# Shaping a nanobody against ribonuclease P protein

An exposed phenylalanine projects from a helix of the ribonuclease P protein component of an Armatimonadota bacterium, a short way from a pair of arginines. This surface is the target for a 122-residue nanobody.

Target sequence, possibly one domain of the protein: MLPRKERLTDSEEFGQVFRRGRGVGGPLMLLKALKVRDDRVRVGVSVSRKLGKAVARNRAKRLLREAARRYVGAIRPGYDVVLVAKEGLASASFQEIVGSLGSLLFQARLLCSRRSPAESSSG

Starting nanobody: QVQLVESGGGLVQAGGSLRLSCAASGSISSLLAVGWYRQAPGKQRELVAVIFVNGTTGYADSVEGRSTISSDNAKNTVYLQLSSLKPEDTAVYYCNALEGATPGNPRNEFYWGQGTQVTVSS

Co-folded model of the target and the binder:
Amino acid sequence: MLPRKERLTDSEEFGQVFRRGRGVGGPLMLLKALKVRDDRVRVGVSVSRKLGKAVARNRAKRLLREAARRYVGAIRPGYDVVLVAKEGLASASFQEIVGSLGSLLFQARLLCSRRSPAESSSG
Amino acid sequence: QVQLVESGGGLVQAGGSLRLSCAASGSISSLLAVGWYRQAPGKQRELVAVIFVNGTTGYADSVEGRSTISSDNAKNTVYLQLSSLKPEDTAVYYCNALEGATPGNPRNEFYWGQGTQVTVSS
């Protein structure tokens, strides 16, 4: 479960990321990211209506939120991120979801170390 | 805690190949990704390649098409195969591991190896 500070839940703010954010996608999910003024990181999760019925969509939402929690400290500061589970996620294992999220964060250039070796020891 | 040990560096002629190895040990069950970075003298450390827990990979533009990252989960080892090596590939290559947040440690951690030298002579 994502910490409260890192949850993007407000519908208007969610919509801003959708409309203005830069997107990357794969078979399991779409990632949209929007630069924000402060150094926060917030992640919002939604599920495509085409993924399935309520039980499948609730499972997908839960797993994608947990995958996001695993990465939240490694996401570049200053972004609001929206993840949309696609149809392919319905049958995916958690390991597949976690790896897919990492790959999309990498493609979006959002995956970085907040810890000292990558930030402080570039020499 | 996670320990990373690189090996496989050395001197090679331009056009040659090397395979670098990164052996991981310790509490590795929560690792999300293992990657390779390099740092040439006077330059900033840059990402070379990364492999994620589901087996997907990413490559920096400078090495795409000339490198392959792979894993052997039975040995807890990640490999970086470099081919068609050029003098500009000369650098210290570092293994890096990303640990995901867990209930016992809610923060992401990055671990670094000590590095292995790759020198490409013309």
């Amino acid at each position: 479960m994502l910490p409260r500070k890192e949850r993007l839940t407000d519908s208007e703010e969610f919509g801003q990321v959708f409309r203005r954010g830069r997107g990357v996608g794969g078979p399991l999910m779409l990632l949209k990211a929007l630069k924000v003024r402060d150094d926060r990181v917030r992640v919002g999760v939604s599920v495509s209506r085409k993924l399935g019925k309520a039980v499948a969509r609730n499972r997908a939402k839960r797993l994608l939120r947990e995958a996001a929690r695993r990465y939240v400290g490694a996401i570049r500061p200053g972004y609001d991120v929206v993840l949309v589970a696609k149809e392919g996620l319905a049958s995916a294992s958690f390991q597949e979801i976690v790896g897919s999220l990492g790959s999309l964060l990498f493609q979006a250039r959002l995956l970085c170390s907040r810890r000292s070796p990558a930030e402080s020891s570039s020499g | 805690q996670v320990q990373l040990v690189e090996s496989g560096g050395g001197l090679v002629q331009a056009g040659g190949s090397l395979r670098l190895s990164c052996a991981a040990s310790g509490s590795i069950s929560s690792l999300l990704a293992v990657g390779w970075y390099r740092q040439a003298p006077g330059k900033q450390r840059e990402l070379v390649a990364v492999i994620f827990v589901n087996g997907t990979t990413g490559y920096a533009d400078s090495v795409e098409g000339r490198s392959t990252i792979s894993s052997d989960n039975a040995k807890n080892t990640v490999y970086l195969q470099l081919s068609s090596l050029k003098p500009e590939d000369t650098a210290v290559y570092y293994c890096n591991a990303l640990e995901g947040a867990t209930p016992g440690n809610p923060r992401n951690e990055f671990y670094w190896g000590q590095g292995t030298q790759v020198t490409v002579s013309s």

Numbering is sequential along each chain and follows no antibody scheme. All structures and binding effects here are computed, not measured.

At the start, the binder's L47, V50 and F52 surround that phenylalanine, target F106. Binder L32 rests on target R70 and Y71, while A101 and N108 in CDR3 hydrogen-bond to the target's backbone. Each round makes two substitutions in the baseline, the best design so far.

## Round 1

Q: What does F52M+Y59F, in CDR2, do to binding?

A: It is predicted to impair binding greatly, and the baseline stays. F52 covers target G102, S103, F106 and L111. Methionine reaches G99 but gives up S103 and L111, and binder V53 loses its hold on target Q95. Position 59 only grazed F106 to begin with. A flat ring probably fits this helix face better than a flexible chain, though neither substitution is tested alone.

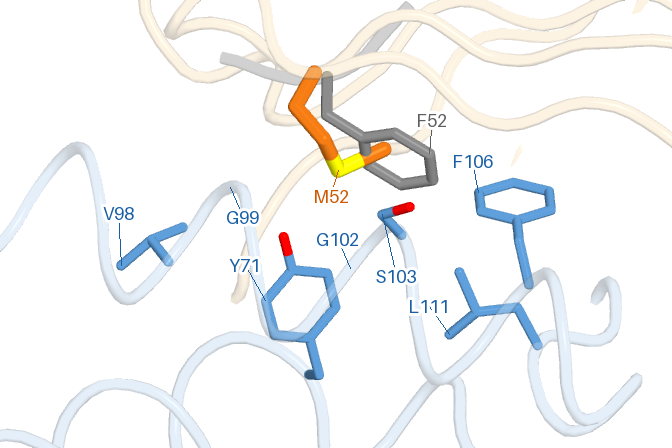
F52M near target G102, S103, F106 and L111, with the old side chain gray, the new one orange and target residues blue. In every panel, a dashed line is a polar contact in that particular model; the text counts only contacts that most of the models share.

## Round 2

Q: How does T56N+T102G fare?

A: It scores above the baseline and replaces it. In CDR2, T56 hardly meets the target, whereas N56 lies against target S103. In CDR3, position 102 only brushes target R69 before and after, but binder A101, R107 and N108 gain contacts with target R70, E6 and Y71, respectively. Glycine may let the loop settle closer.

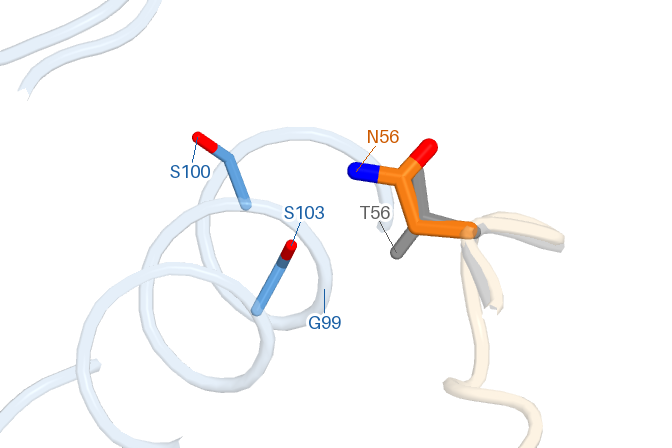
T56N beside target G99, S100 and S103.

## Round 3

Q: What follows from G58S+Y59W in CDR2?

A: Predicted binding is weaker, so both are dropped. S58 now touches target F106, while the larger W59 still only skims it. Binder N56 leaves target S103, and the salt bridge from binder R107 to target E6 disappears. Added bulk here may displace neighboring contacts.

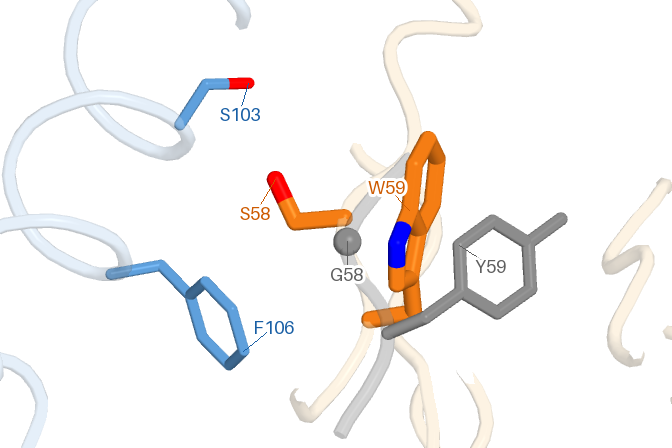
G58S+Y59W near target S103 and F106.

## Round 4

Q: What is the effect of P106Y+F110N in CDR3?

A: The pair is predicted to strengthen binding and joins the baseline. Proline scarcely reaches target V72, but tyrosine spreads over L2, P3, R69 and V72. Binder G102 and N105 gain hydrogen bonds involving backbone atoms with target R69, although the E6 salt bridge goes. N110 trades the old contacts with target A74, C112 and S113 for R114. The broader CDR3 footprint may help, but either substitution could be responsible.

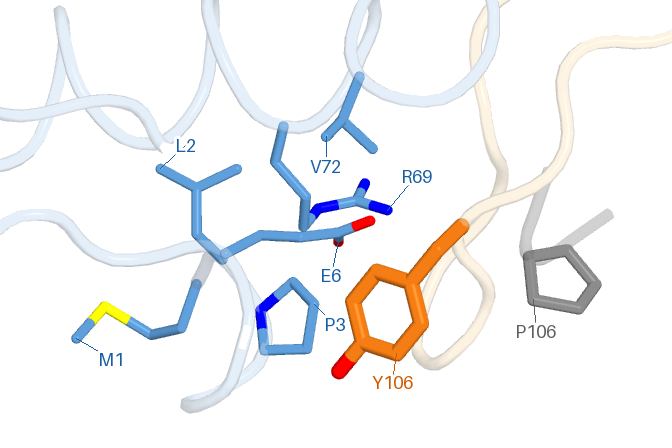
P106Y among target L2, P3, R69 and V72.

## Round 5

Q: How does Y106T+N110Y compare?

A: Predicted binding is about the same, and the baseline stands. T106 keeps target P3 and V72, loses L2 and R69, and adds a backbone hydrogen bond with G73. Y110 leaves target R114 to lie on C112 and S113, bonding to the C112 backbone. These gains and losses appear to balance.

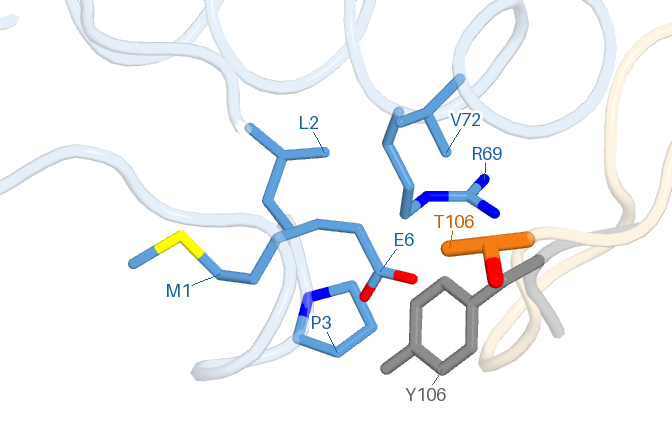
Y106T near target P3, R69 and V72.

## Round 6

Q: What happens with G102K+N110G?

A: The calculation strongly disfavors it, and it is discarded. Binder A101, K102 and N105 lack the baseline's hydrogen bonds to target R69, and G110 has no lasting contact. Lysine brings positive charge toward an arginine and restricts the backbone more than glycine does, either of which could unsettle the loop. The loss at 110 may also contribute.

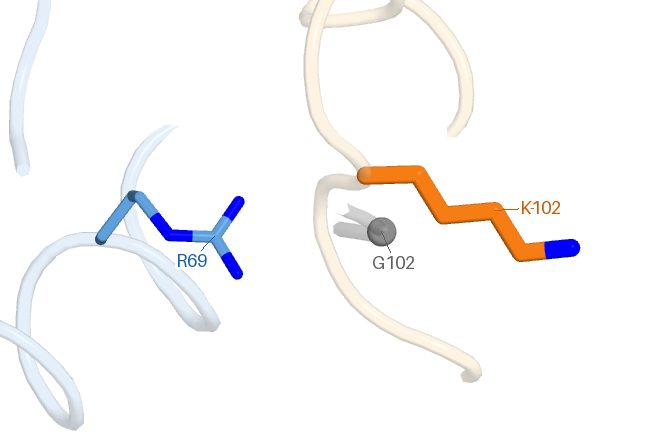
G102K beside target R69.

## Round 7

Q: What does the calculation make of F52H+A101V?

A: It scores far below the baseline, which is kept. No reliable pose emerges, so the new contacts are unknown. F52 covered the patch around target F106, and A101 bonded to target R69 and R70. Histidine may be too polar for the first site, or branched valine too bulky for the second.

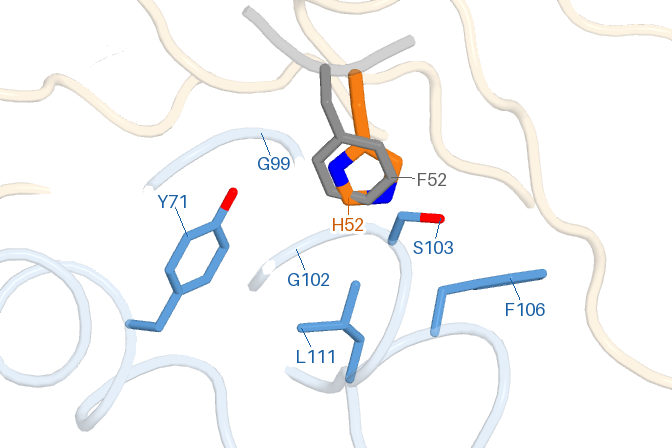
F52H with target G102, S103, F106 and L111.

## Round 8

Q: Where does V50W+N56H, in CDR2, leave binding?

A: Predicted binding is much weaker, and neither is retained. Position 50 still meets target F106 and position 56 still meets S103, while binder W112 gains target S116. The contacts do not explain the drop, though crowding by two larger side chains is possible.

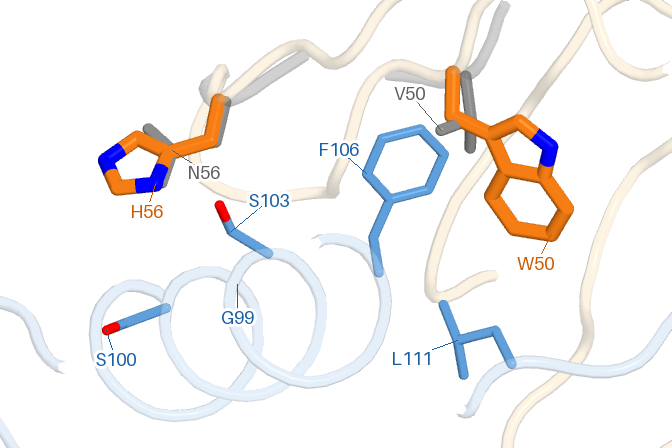
V50W+N56H facing target S103, F106 and L111.

## Round 9

Q: What comes of L32F+G100D?

A: It scores level with the baseline and is not adopted. In CDR1, F32 keeps target R70 and Y71 and adds V98. In CDR3, G100 barely reached R70, whereas D100 forms salt bridges with both R69 and R70. However, binder F52 loses target F106, N56 loses S103, and A101 loses its bond to R69. Complementary charge suits the arginines, but these losses may offset it.

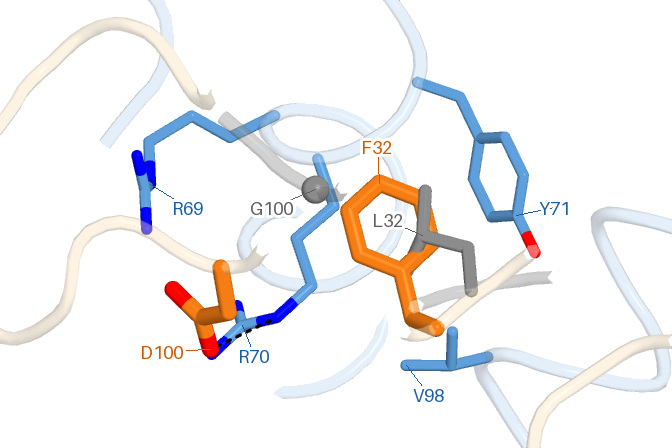
L32F+G100D near target R69, R70, Y71 and V98.

## Round 10

Q: How is binding affected by N54W+G58L in CDR2?

A: The pair is predicted to weaken binding sharply and is set aside. Position 54 moves from target G99 to Q95 and E96, and L58 presses on target F106 and Q107. Meanwhile binder V53 loses target Q95, and N56 loses S103. As in round 3, a side chain at 58 accompanies the loss of the N56 contact, suggesting that bulk pushes this loop out of place.

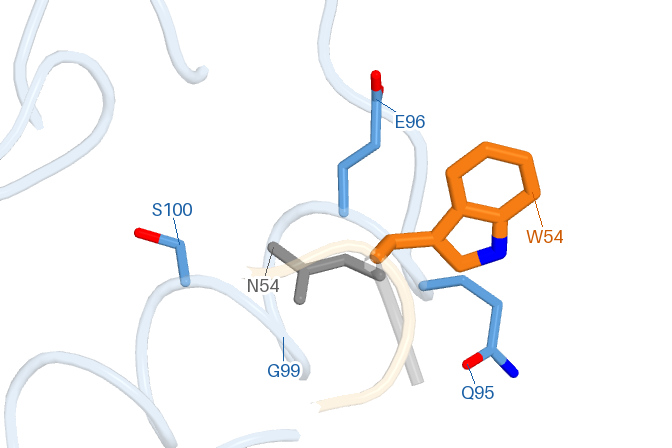
N54W near target Q95, E96 and G99.

## Round 11

Q: What results from Y106P+N110Y?

A: Predicted binding is essentially unchanged, so the baseline remains. P106 only grazes target V72, and binder G102 and N105 lose their bonds to target R69. Y110 keeps target R114 and adds C112 and S113, with a hydrogen bond to the C112 backbone. Together with round 5, this suggests that tyrosine at 106 is dispensable when 110 is tyrosine.

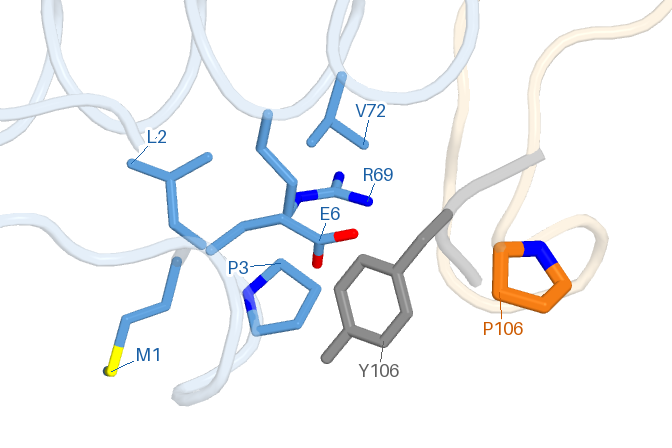
Y106P near target P3, R69 and V72.

## Round 12

Q: How does L98A+Y106H, in CDR3, perform?

A: It is heavily disfavored by the calculation and goes no further. A98 no longer reaches target A74, and H106 keeps none of the tyrosine's contacts. Binder A101 and G102 also lose their bonds to target R69. Since 106 tolerates other residues, at least alongside Y110, suspicion falls on the missing leucine, which may brace the loop.

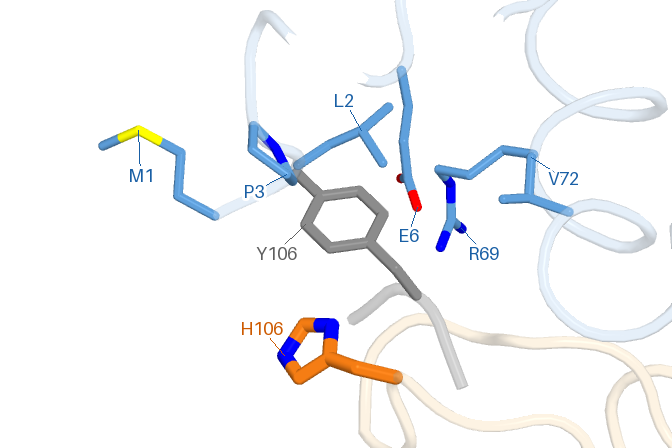
Y106H with target L2, P3, R69 and V72.

## Round 13

Q: What is predicted for N54D+L98H?

A: Binding is predicted to be greatly impaired, and the baseline holds. N54 lay on target G99 and L98 on target A74, but the variant has no trustworthy pose to compare. Aspartate might be repelled by nearby target E96, and histidine may replace the nonpolar leucine poorly.

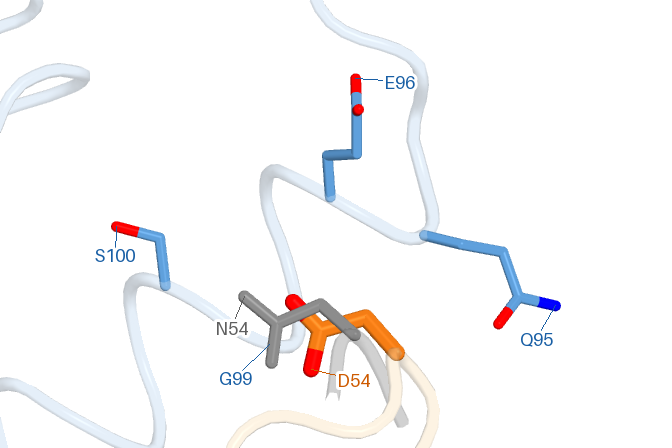
N54D with target Q95, E96 and G99.

## Round 14

Q: What changes with N54G+N96R?

A: It is predicted to improve binding and becomes the baseline. G54 gives up target G99 and only brushes Q95, while position 96, at the base of CDR3, has no stable target contact in either form. Binder N105 and Y106 even lose contacts with target R69. The contacts do not account for the gain. Glycine may ease the CDR2 turn, or R96 may act within the nanobody.

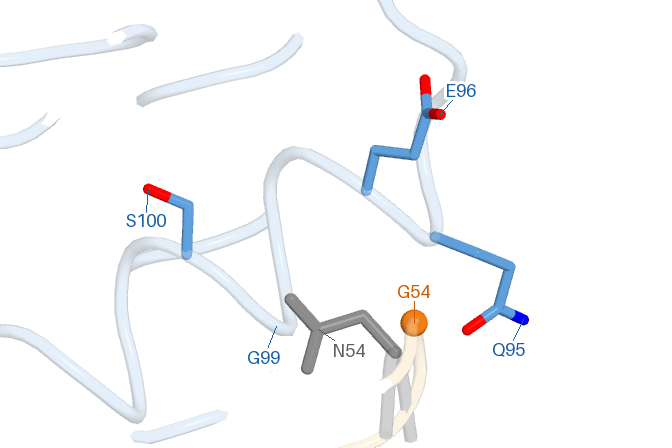
N54G near target Q95, E96 and G99.

## Round 15

Q: What does R107M+N108D, in CDR3, bring?

A: It scores far below the baseline and is not carried forward. N108 hydrogen-bonds to the backbone of target R70, G73 and A74, whereas D108 holds no steady contact and the pose shifts. Binder L98 loses target A74, and A101 and G102 lose their bonds to R69. Position 107 is marginal in both forms, grazing target E119 and then S113. The likelier cause is aspartate, whose side chain cannot donate hydrogen bonds to backbone carbonyls as the asparagine amide can.

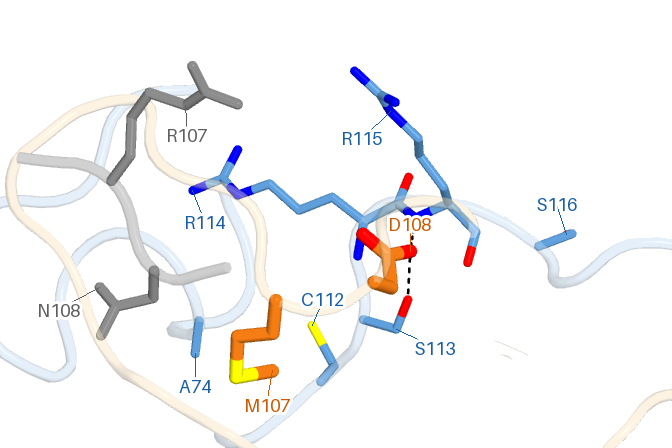
R107M+N108D near target A74, S113 and R114, with the old binder laid onto the new pose.

## What this target asks of a binder

The best design, from round 14, carries N54G+T56N+N96R+T102G+P106Y+F110N. Its predicted binding is far stronger than that of the starting nanobody, and its interface is modelled with confidence.

Final nanobody: QVQLVESGGGLVQAGGSLRLSCAASGSISSLLAVGWYRQAPGKQRELVAVIFVGGNTGYADSVEGRSTISSDNAKNTVYLQLSSLKPEDTAVYYCRALEGAGPGNYRNENYWGQGTQVTVSS

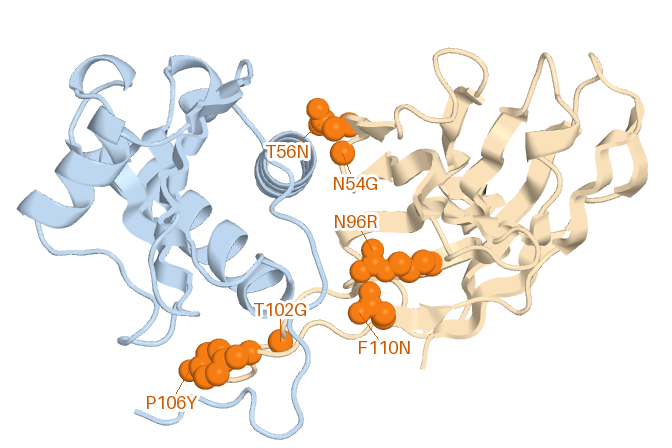
The final complex, with the target pale blue, the binder pale orange and side chains that differ from the start as orange spheres.

Because substitutions come in pairs, preferences at single positions are inferences. Around target F106, the predictions favor a nonpolar cluster of binder L47, V50 and an aromatic F52. Along the same helix, binder V53 meets target Q95 and V98, N56 meets G99 and S103, and glycine suits positions 54 and 58.

At target R69 to A74, they favor a CDR3 anchored by hydrogen bonds, with small residues at binder 101 and 102 and a neutral amide at 108. Binder L98 and L32 add nonpolar contact with target A74 and Y71, respectively. Binder positions 106 and 110 are more accommodating, with tyrosine at one or the other in the highest-scoring designs.

The predictions argue against extra bulk in CDR2, replacing F52 or L98, lysine at 102 and aspartate at 108. Even new salt bridges bring no predicted gain when established contacts are lost along with them.